# Fitting an antibody to a helical face of chorismate mutase

The surface of chorismate mutase that this antibody covers is mostly helical. Glutamates and arginines lie among leucine, alanine and proline side chains, so the binder, a paired heavy-chain and light-chain variable fragment, faces both kinds of charge as well as nonpolar ground.

Target: MTSAPTPPKAKHCETMADVRREIDRLDRELVRLMAERLRYIEEAARVKQDRGTVRDEARIEDVVAKVLAEAGKVNLAPEVAEPVWRLLIERSIAHEYVKFDANKSAAE

Starting design: VH: QVQLVQSGGGVVQPGRSLKLSCLASGYTFTNHFMNWVKQRPGRGLEWIGRIFPNQGWTHYNQDFKDRFTISRDKSKNTLYLQMNSLRPEDTAVYYCARKYASALHDWGQGTLVTVSS VL: DIQMTQSPSTLSASVGDRVTITCKASENVFKSLSWYQQKPGKAPKLLIYGASNLQTGVPSRFSGSGSGTDFTLTISSLQPDDFATYYCGQSFSTSTTFGQGTKVEVK

Structure prediction before any mutation:
Amino acid sequence: MTSAPTPPKAKHCETMADVRREIDRLDRELVRLMAERLRYIEEAARVKQDRGTVRDEARIEDVVAKVLAEAGKVNLAPEVAEPVWRLLIERSIAHEYVKFDANKSAAE
Amino acid sequence: QVQLVQSGGGVVQPGRSLKLSCLASGYTFTNHFMNWVKQRPGRGLEWIGRIFPNQGWTHYNQDFKDRFTISRDKSKNTLYLQMNSLRPEDTAVYYCARKYASALHDWGQGTLVTVSS
Amino acid sequence: DIQMTQSPSTLSASVGDRVTITCKASENVFKSLSWYQQKPGKAPKLLIYGASNLQTGVPSRFSGSGSGTDFTLTISSLQPDDFATYYCGQSFSTSTTFGQGTKVEVK
């Protein structure tokens, strides 16, 4: 993605069934994007030479800052974005350790 | 080199207001959470709140939310704490601090505020 | 808010002693835990970030460990310069919270 689009708007919904249908559609899209993101976390595990580099405290804050800048552009509330991404980062780091260790064992 | 230089303290009477300043240098001011921390004489550290200078989003400790306001001026690389309706229990040293690497990494020298008759 | 509980509140020690300070979080903070040293009249100084990473310029006798909710600061051999108050702090959540402090004083 080269730039964020204008802030998205919801379709007009008449019923809660309409609302839930649109949220379910979006959740499927989000899961696909998160899966792609996780594949690049696995690439990071393959590329890194030193287990000590998997967790990078300065990078964590940099990612959060970038996410919040993007959230500002698309009117995503920071009280939603920040906690979600901080937890996503932690789960990603945990996954990266697992993949790093598996890669190292396979190479030996 | 990151520096946080504080100013604006002093002795004031109860009910008055003060605005503290924290001038930042040595890093990209807009990209890091900035924090205010209170320390009463002989007491521990108490977080007041933070601001993300790029968008100006703030979060506060509930104990301070009604009388204290955090703001910034991006063009001057300056963080502010506006303190209103000051009380004797607000007598403390006030620190600004930059969040970096999952910690309050850089601290200002502290500004003493004394609230007494 | 995530509460941070330090133990002990006060510790009497002699030069050369091994000093251990603990910090417990009320919720998982992963490794987003830091340790600070403060001397009278001075700003707090970062010692340890990310639970176990030693800040530049901090002597190697300081070390940190833990993850999740239980964290420890260790001074392997206390020096005269180490008599001070120590704080843990979590920065995982949108608020920052500190332990109540541990004063390390001359025995």
């Amino acid at each position: 993605m080269t730039s964020a689009p204008t802030p998205p708007k919801a379709k007009h919904c008449e019923t809660m069934a309409d609302v839930r249908r649109e949220i379910d559609r979006l959740d499927r899209e989000l899961v696909r994007l998160m899966a792609e993101r996780l594949r690049y976390i696995e690439e990071a595990a393959r590329v890194k030479q030193d287990r000590g580099t998997v967790r990078d405290e300065a990078r964590i804050e940099d990612v959060v800052a970038k996410v919040l800048a993007e959230a500002g552009k698309v009117n995503l509330a920071p009280e939603v974005a920040e906690p979600v991404w901080r937890l996503l980062i932690e789960r990603s780091i945990a996954h990266e350790y697992v993949k790093f260790d598996a890669n190292k064992s396979a190479a030996e | 080199q990151v520096q946080l230089v504080q100013s604006g303290g002093g002795v004031v009477q109860p009910g008055r207001s003060l605005k503290l300043s924290c001038l930042a240098s040595g890093y990209t001011f807009t990209n890091h959470f900035m924090n205010w921390v209170k320390q009463r004489p002989g007491r521990g550290l108490e977080w007041i709140g933070r601001i993300f200078p790029n968008q100006g989003w703030t979060h506060y400790n509930q104990d301070f939310k009604d009388r204290f306001t955090i703001s910034r001026d991006k063009s001057k690389n300056t963080l502010y704490l506006q303190m209103n309706s000051l009380r004797p229990e607000d007598t403390a040293v006030y620190y600004c601090a930059r969040k970096y690497a999952s910690a309050l990494h850089d601290w200002g020298q502290g500004t003493l505020v004394t609230v007494s008759s | 808010d995530i509460q941070m509980t330090q133990s002990p509140s006060t510790l009497s020690a002699s030069v050369g002693d091994r000093v251990t300070i603990t910090c417990k979080a009320s919720e998982n903070v992963f490794k987003s835990l830091s340790w600070y040293q403060q001397k009278p009249g001075k700003a707090p100084k970062l010692l340890i970030y990310g639970a176990s990473n030693l800040q530049t310029g901090v002597p190697s006798r300081f070390s940190g460990s833990g993850s999740g909710t239980d964290f420890t600061l260790t001074i392997s051999s206390l020096q005269p310069d180490d008599f001070a108050t120590y704080y843990c702090g979590q920065s995982f959540s949108t608020s920052t919270t500190f332990g109540q402090g541990t004063k390390v004083e001359v025995k």

All structures and effects on binding described here come from computer prediction, not from laboratory measurement. Residues are numbered sequentially along each chain, without an antibody numbering scheme. Each mutant is built on and compared with the current lead, initially the starting design.

## The rim near Glu57 and Ala69

The first mutant pairs heavy-chain alanine 101 to proline with light-chain threonine 94 to serine, and predicted binding is essentially unchanged. Pro101 keeps contact with target Glu57 and adds Ala58, while Ser94, like threonine, only grazes target Glu82 and Pro83. Packing lost elsewhere may offset the gain.

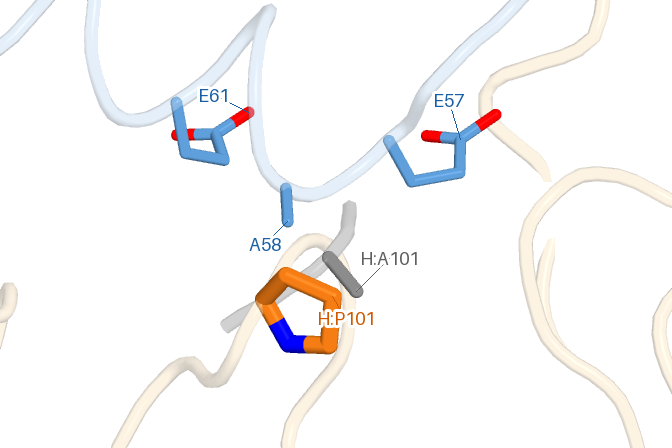
Heavy-chain alanine 101 to proline, with the old side chain gray, the new one orange, and target Glu57, Ala58 and Glu61 blue. Only one of the repeated predictions is pictured each time, with dashes for its possible hydrogen bonds; the text goes by what most predictions agree on, which may be fewer bonds.

Changing heavy-chain asparagine 54 to phenylalanine is computed to be neutral. The ring rests against target Ala69, which asparagine hardly reaches, but covering so small a side chain apparently adds little.

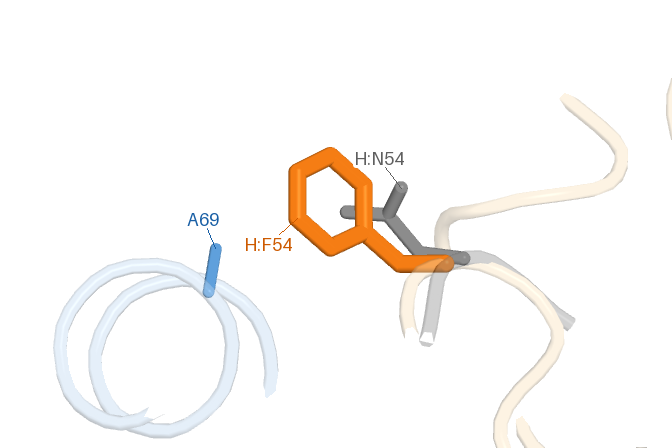
Heavy-chain asparagine 54 to phenylalanine, beside target Ala69.

Light-chain tyrosine 49 to phenylalanine leaves predicted binding about the same. Either ring at this framework position lies against target Glu57, suggesting that the hydroxyl is dispensable.

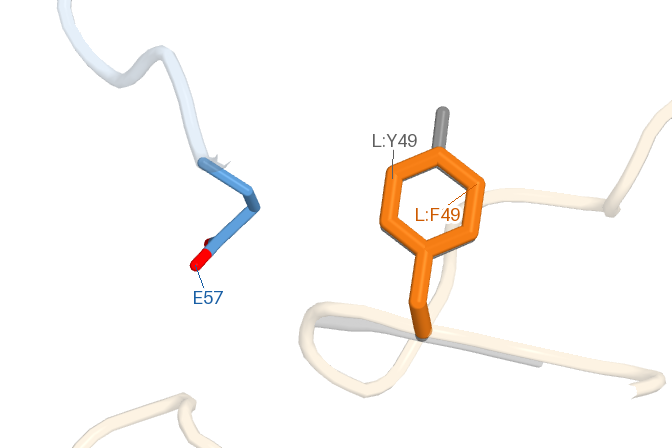
Light-chain tyrosine 49 to phenylalanine, beside target Glu57.

## The Arg55 region and the Leu68 patch

With light-chain serine 32 to glycine, predicted binding is greatly reduced. Serine only brushes target Arg55 and Glu90, and the mutant cannot be placed reliably on the target. Such light contacts do not explain the loss, though glycine might loosen the loop.

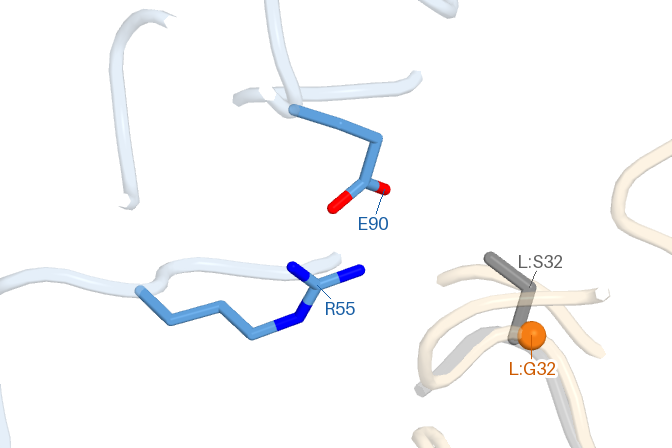
Light-chain serine 32 to glycine, with target Arg55 and Glu90.

Heavy-chain tryptophan 57 to phenylalanine makes no clear difference to predicted binding. Tryptophan spans target Leu68, Ala71, Gly72 and Pro78, whereas the smaller ring keeps only Pro78. Light-chain Thr94 now meets target Pro83, perhaps compensating.

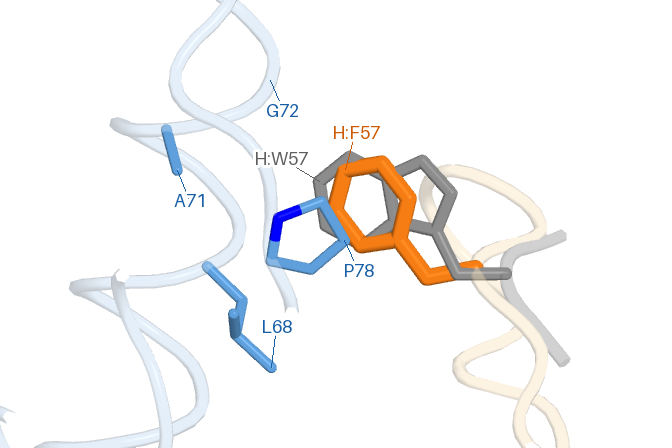
Heavy-chain tryptophan 57 to phenylalanine, with target Leu68, Ala71, Gly72 and Pro78.

Together, heavy-chain glutamine 55 to isoleucine and light-chain phenylalanine 92 to tyrosine are computed to be favorable, and this mutant becomes the current lead. Where glutamine skims target Leu68 and Ala69, isoleucine makes a nonpolar contact with Pro78. Tyr92 stays against target Arg86, and heavy-chain Trp57 trades target Gly72 for Glu79 and Glu82. Neither mutation is tested alone, so the credit cannot be divided.

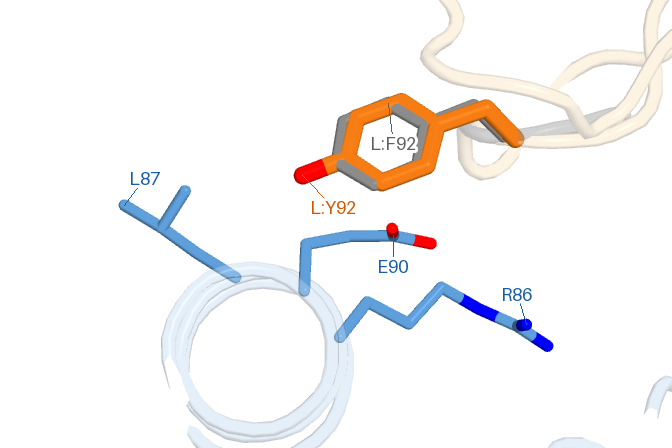
Light-chain phenylalanine 92 to tyrosine, with target Arg86, Leu87 and Glu90.

Predicted binding is reduced by light-chain serine 32 to arginine. Unlike the short serine, arginine reaches target Ile60 and forms salt bridges with Glu61 and Glu90. It also approaches target Arg55 and Arg86, so repulsion or crowding may outweigh those attractions.

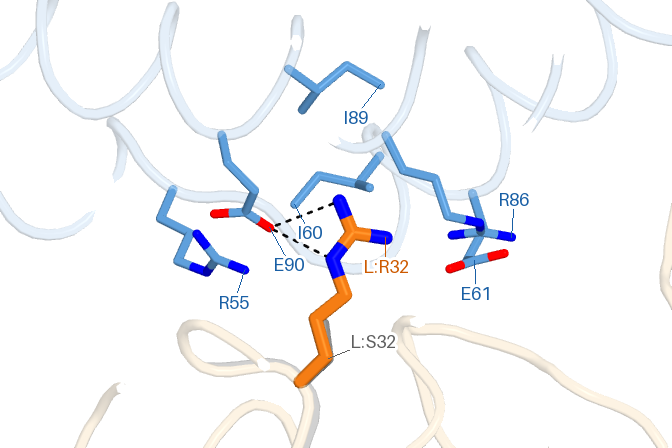
Light-chain serine 32 to arginine, with target Arg55, Ile60, Glu61, Arg86, Ile89 and Glu90.

## Around Glu82

Heavy-chain arginine 50 to asparagine is computed to be strongly unfavorable. The salt bridge to target Glu82 disappears, and the short, neutral asparagine finds no lasting partner. The antibody shifts, with heavy-chain Lys99 now pairing with Glu82 and Ile55 leaving target Pro78. A positive charge here seems to help position the binder.

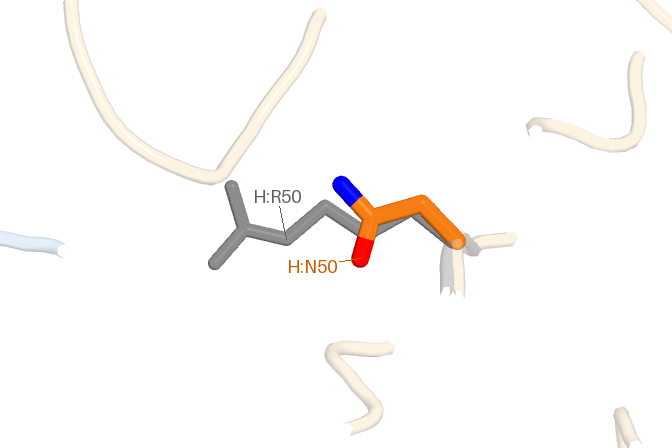
Heavy-chain arginine 50 to asparagine, with the old binder overlaid on the new pose and no target residue near enough to draw.

When the mutation is heavy-chain arginine 50 to lysine, predicted binding is improved, and Lys50 is carried forward. Lysine preserves the salt bridge to target Glu82 and, in this model, avoids arginine's closeness to target Arg86. Its more compact charged group may better suit a glutamate with a positive neighbor.

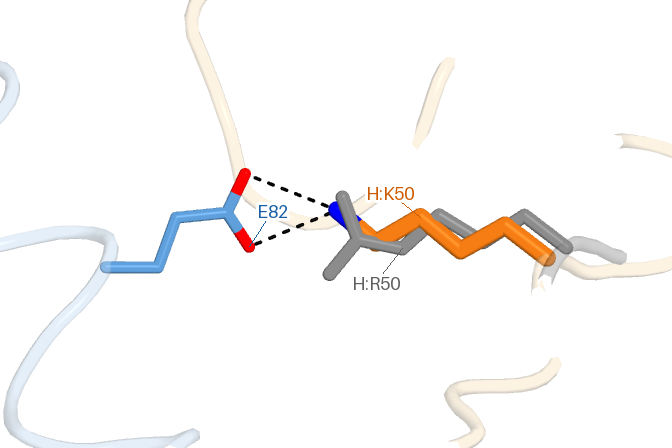
Heavy-chain arginine 50 to lysine, beside target Glu82.

Heavy-chain tryptophan 57 to tyrosine improves predicted binding and joins the current lead. Tyrosine retains the contacts with target Leu68, Pro78, Glu79 and Glu82 and adds a hydrogen bond to Glu82, a plausible source of the gain. Light-chain Thr94 settles against target Glu82 and Pro83, while light-chain Phe30 leaves target Leu87. Heavy-chain Lys50 is now near target Arg86, so that proximity appears tolerable.

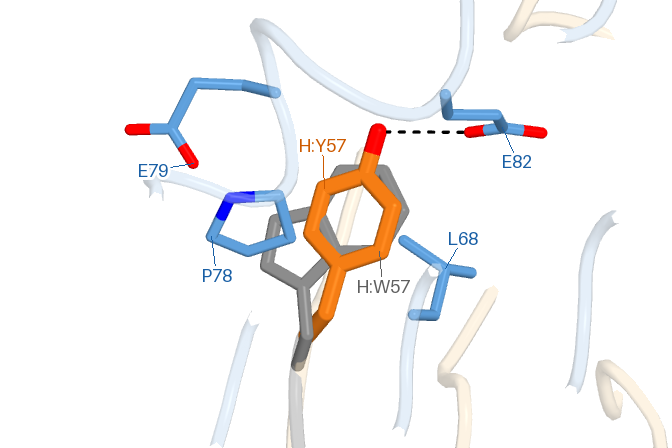
Heavy-chain tryptophan 57 to tyrosine, with target Leu68, Pro78, Glu79 and Glu82.

## Across the helices, from Glu57 to Arg86

Combining heavy-chain serine 102 to threonine with light-chain tyrosine 92 to aspartate sharply reduces predicted binding. Serine's hydrogen bond to target Glu57 goes, as does tyrosine's packing against target Arg86 and Glu90, and neither replacement holds a consistent contact. Aspartate gains no salt bridge despite the arginine in this region. The pairing leaves each mutation's share unknown.

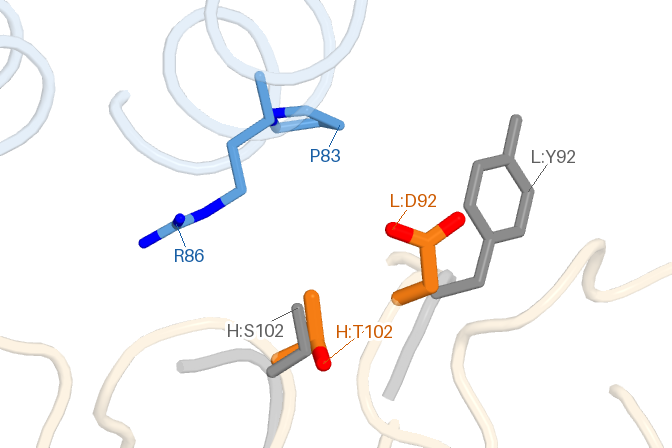
Heavy-chain serine 102 to threonine and light-chain tyrosine 92 to aspartate, with target Pro83 and Arg86 and the old binder overlaid on the new pose.

A mutant carrying heavy-chain phenylalanine 33 to aspartate and heavy-chain tyrosine 57 to valine is computed to be highly unfavorable. A ring lying against target Leu68 and Glu82 gives way to a negative charge beside that glutamate. Val57 touches only target Pro78, without tyrosine's hydrogen bond, and heavy-chain Ile55 loses target Leu68 and Pro78. Repulsion and lost packing could both contribute.

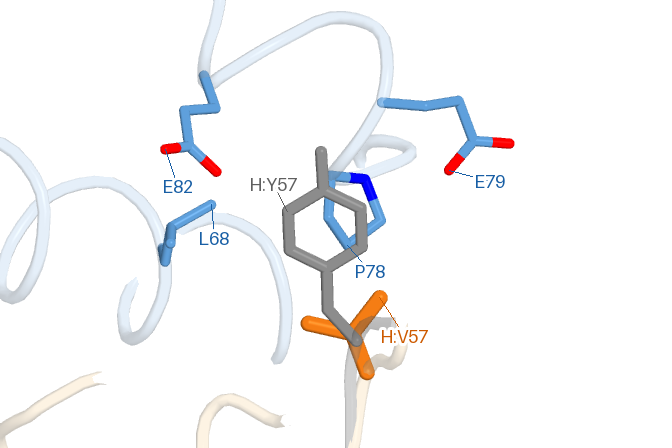
Heavy-chain tyrosine 57 to valine, with target Leu68, Pro78, Glu79 and Glu82.

After light-chain serine 91 to glutamine, predicted binding is effectively unchanged. Both side chains make only glancing contact with target Arg86, so the extra length seems to go unused.

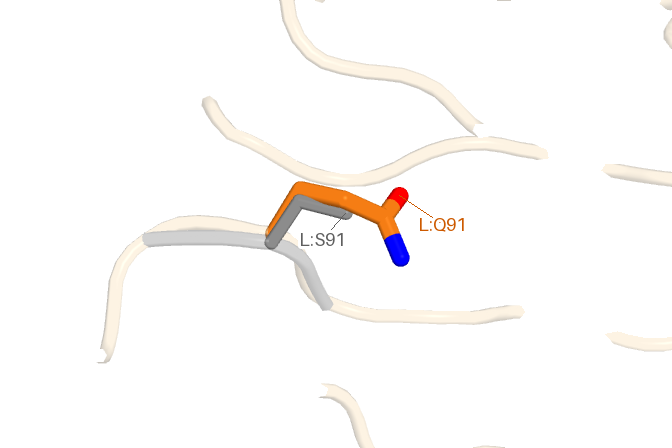
Light-chain serine 91 to glutamine, with no target residue near enough to draw.

Heavy-chain serine 102 to glycine is computed to be roughly neutral, and the current lead keeps serine. Glycine gives up the hydrogen bond and packing with target Glu57, merely skirting it and Glu61. This hydrogen bond appears to contribute little.

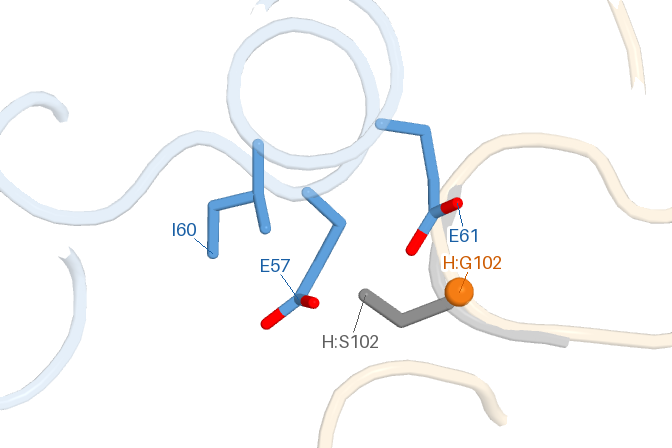
Heavy-chain serine 102 to glycine, with target Glu57, Ile60 and Glu61.

## Between Leu68 and Glu82

Changing heavy-chain tyrosine 57 to phenylalanine reduces predicted binding. The ring still meets target Pro78 and Glu79 but loses Leu68 and Glu82, including the hydrogen bond. Light-chain Thr94 also slips from target Glu82 and Pro83. Since only a hydroxyl is removed, that group probably helps seat the ring.

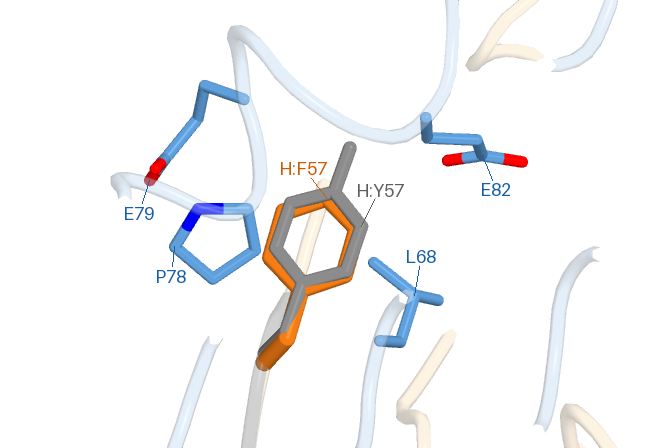
Heavy-chain tyrosine 57 to phenylalanine, with target Leu68, Pro78, Glu79 and Glu82.

Heavy-chain tyrosine 57 to tryptophan, together with heavy-chain serine 102 to glycine, is computed to be unfavorable. Tryptophan covers the same residues as tyrosine without the hydrogen bond to target Glu82, while glycine drops the one to target Glu57. Position 57 is the likelier cause, because glycine alone is neutral and tyrosine has already outperformed tryptophan.

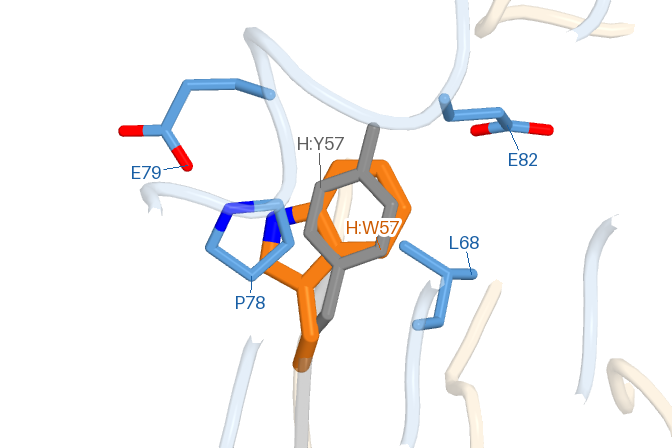
Heavy-chain tyrosine 57 to tryptophan, with target Leu68, Pro78, Glu79 and Glu82.

## The light chain beside Arg86 and Glu90

Light-chain serine 32 to phenylalanine greatly reduces predicted binding. In the current lead, serine forms a hydrogen bond with target Arg55. The ring instead lies against target Arg86, Leu87 and Glu90, the antibody moves, and heavy-chain Ile55 loses target Leu68 and Pro78. Bulk here seems to buy local contact at the expense of overall fit.

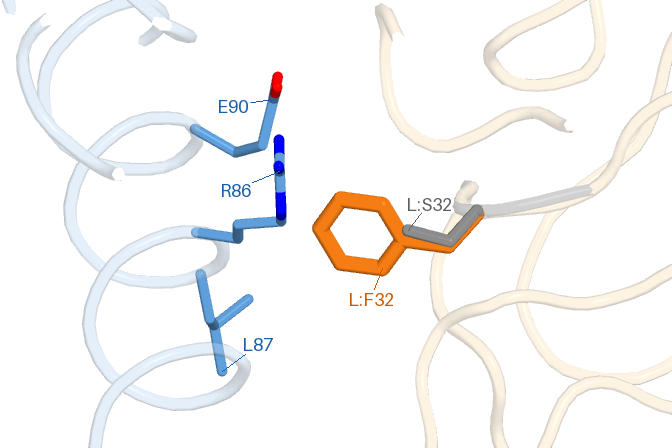
Light-chain serine 32 to phenylalanine, with target Arg86, Leu87 and Glu90 and the old binder overlaid on the new pose.

With light-chain tyrosine 92 to proline, predicted binding is reduced. Tyrosine rests along target Arg86 and Glu90, whereas proline scarcely reaches Arg86. The missing ring is a likely cause, though proline may also constrain the loop.

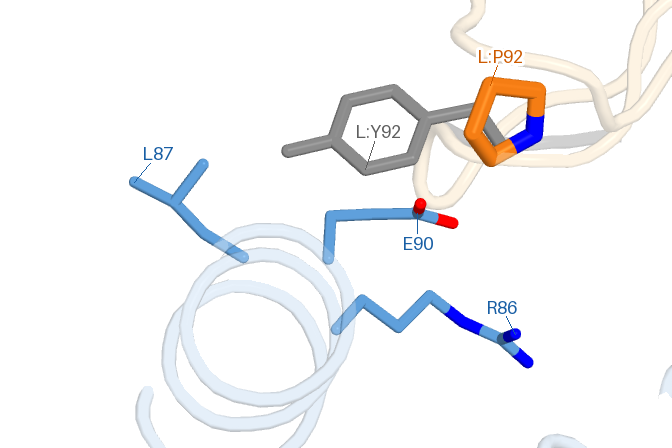
Light-chain tyrosine 92 to proline, with target Arg86, Leu87 and Glu90.

## The whole interface

The best design overall carries heavy-chain Lys50, Ile55 and Tyr57 and light-chain Tyr92. Its predicted binding is greatly improved over the start, and its interface is modelled with confidence.

Final design: VH: QVQLVQSGGGVVQPGRSLKLSCLASGYTFTNHFMNWVKQRPGRGLEWIGKIFPNIGYTHYNQDFKDRFTISRDKSKNTLYLQMNSLRPEDTAVYYCARKYASALHDWGQGTLVTVSS VL: DIQMTQSPSTLSASVGDRVTITCKASENVFKSLSWYQQKPGKAPKLLIYGASNLQTGVPSRFSGSGSGTDFTLTISSLQPDDFATYYCGQSYSTSTTFGQGTKVEVK

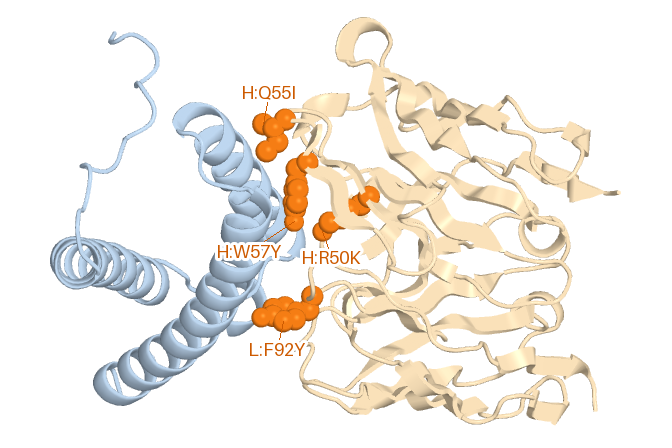
The final complex, with the target pale blue, the binder pale orange and side chains that differ from the start as orange spheres.

The predictions favor a binder organized around target Glu82 and the nonpolar patch at Leu68 and Pro78. On the heavy chain, that means a positive charge at position 50, preferably lysine, and a tyrosine at 57 to supply both a ring and a hydrogen bond. Heavy-chain Phe33, Phe52 and Ile55 complete the cover, although their individual contributions are not isolated, and Lys99 pairs with target Glu61.

On the light chain, the predictions favor an aromatic ring at position 92 against target Arg86 and a small, polar serine at 32. Heavy-chain positions 54 and 102 and light-chain positions 49 and 91 each tolerate the single mutation tried. The computed results argue against glycine or bulky residues at light-chain 32, removing the charge at heavy-chain 50, and stripping away the rings around target Glu82 while placing an acid beside it.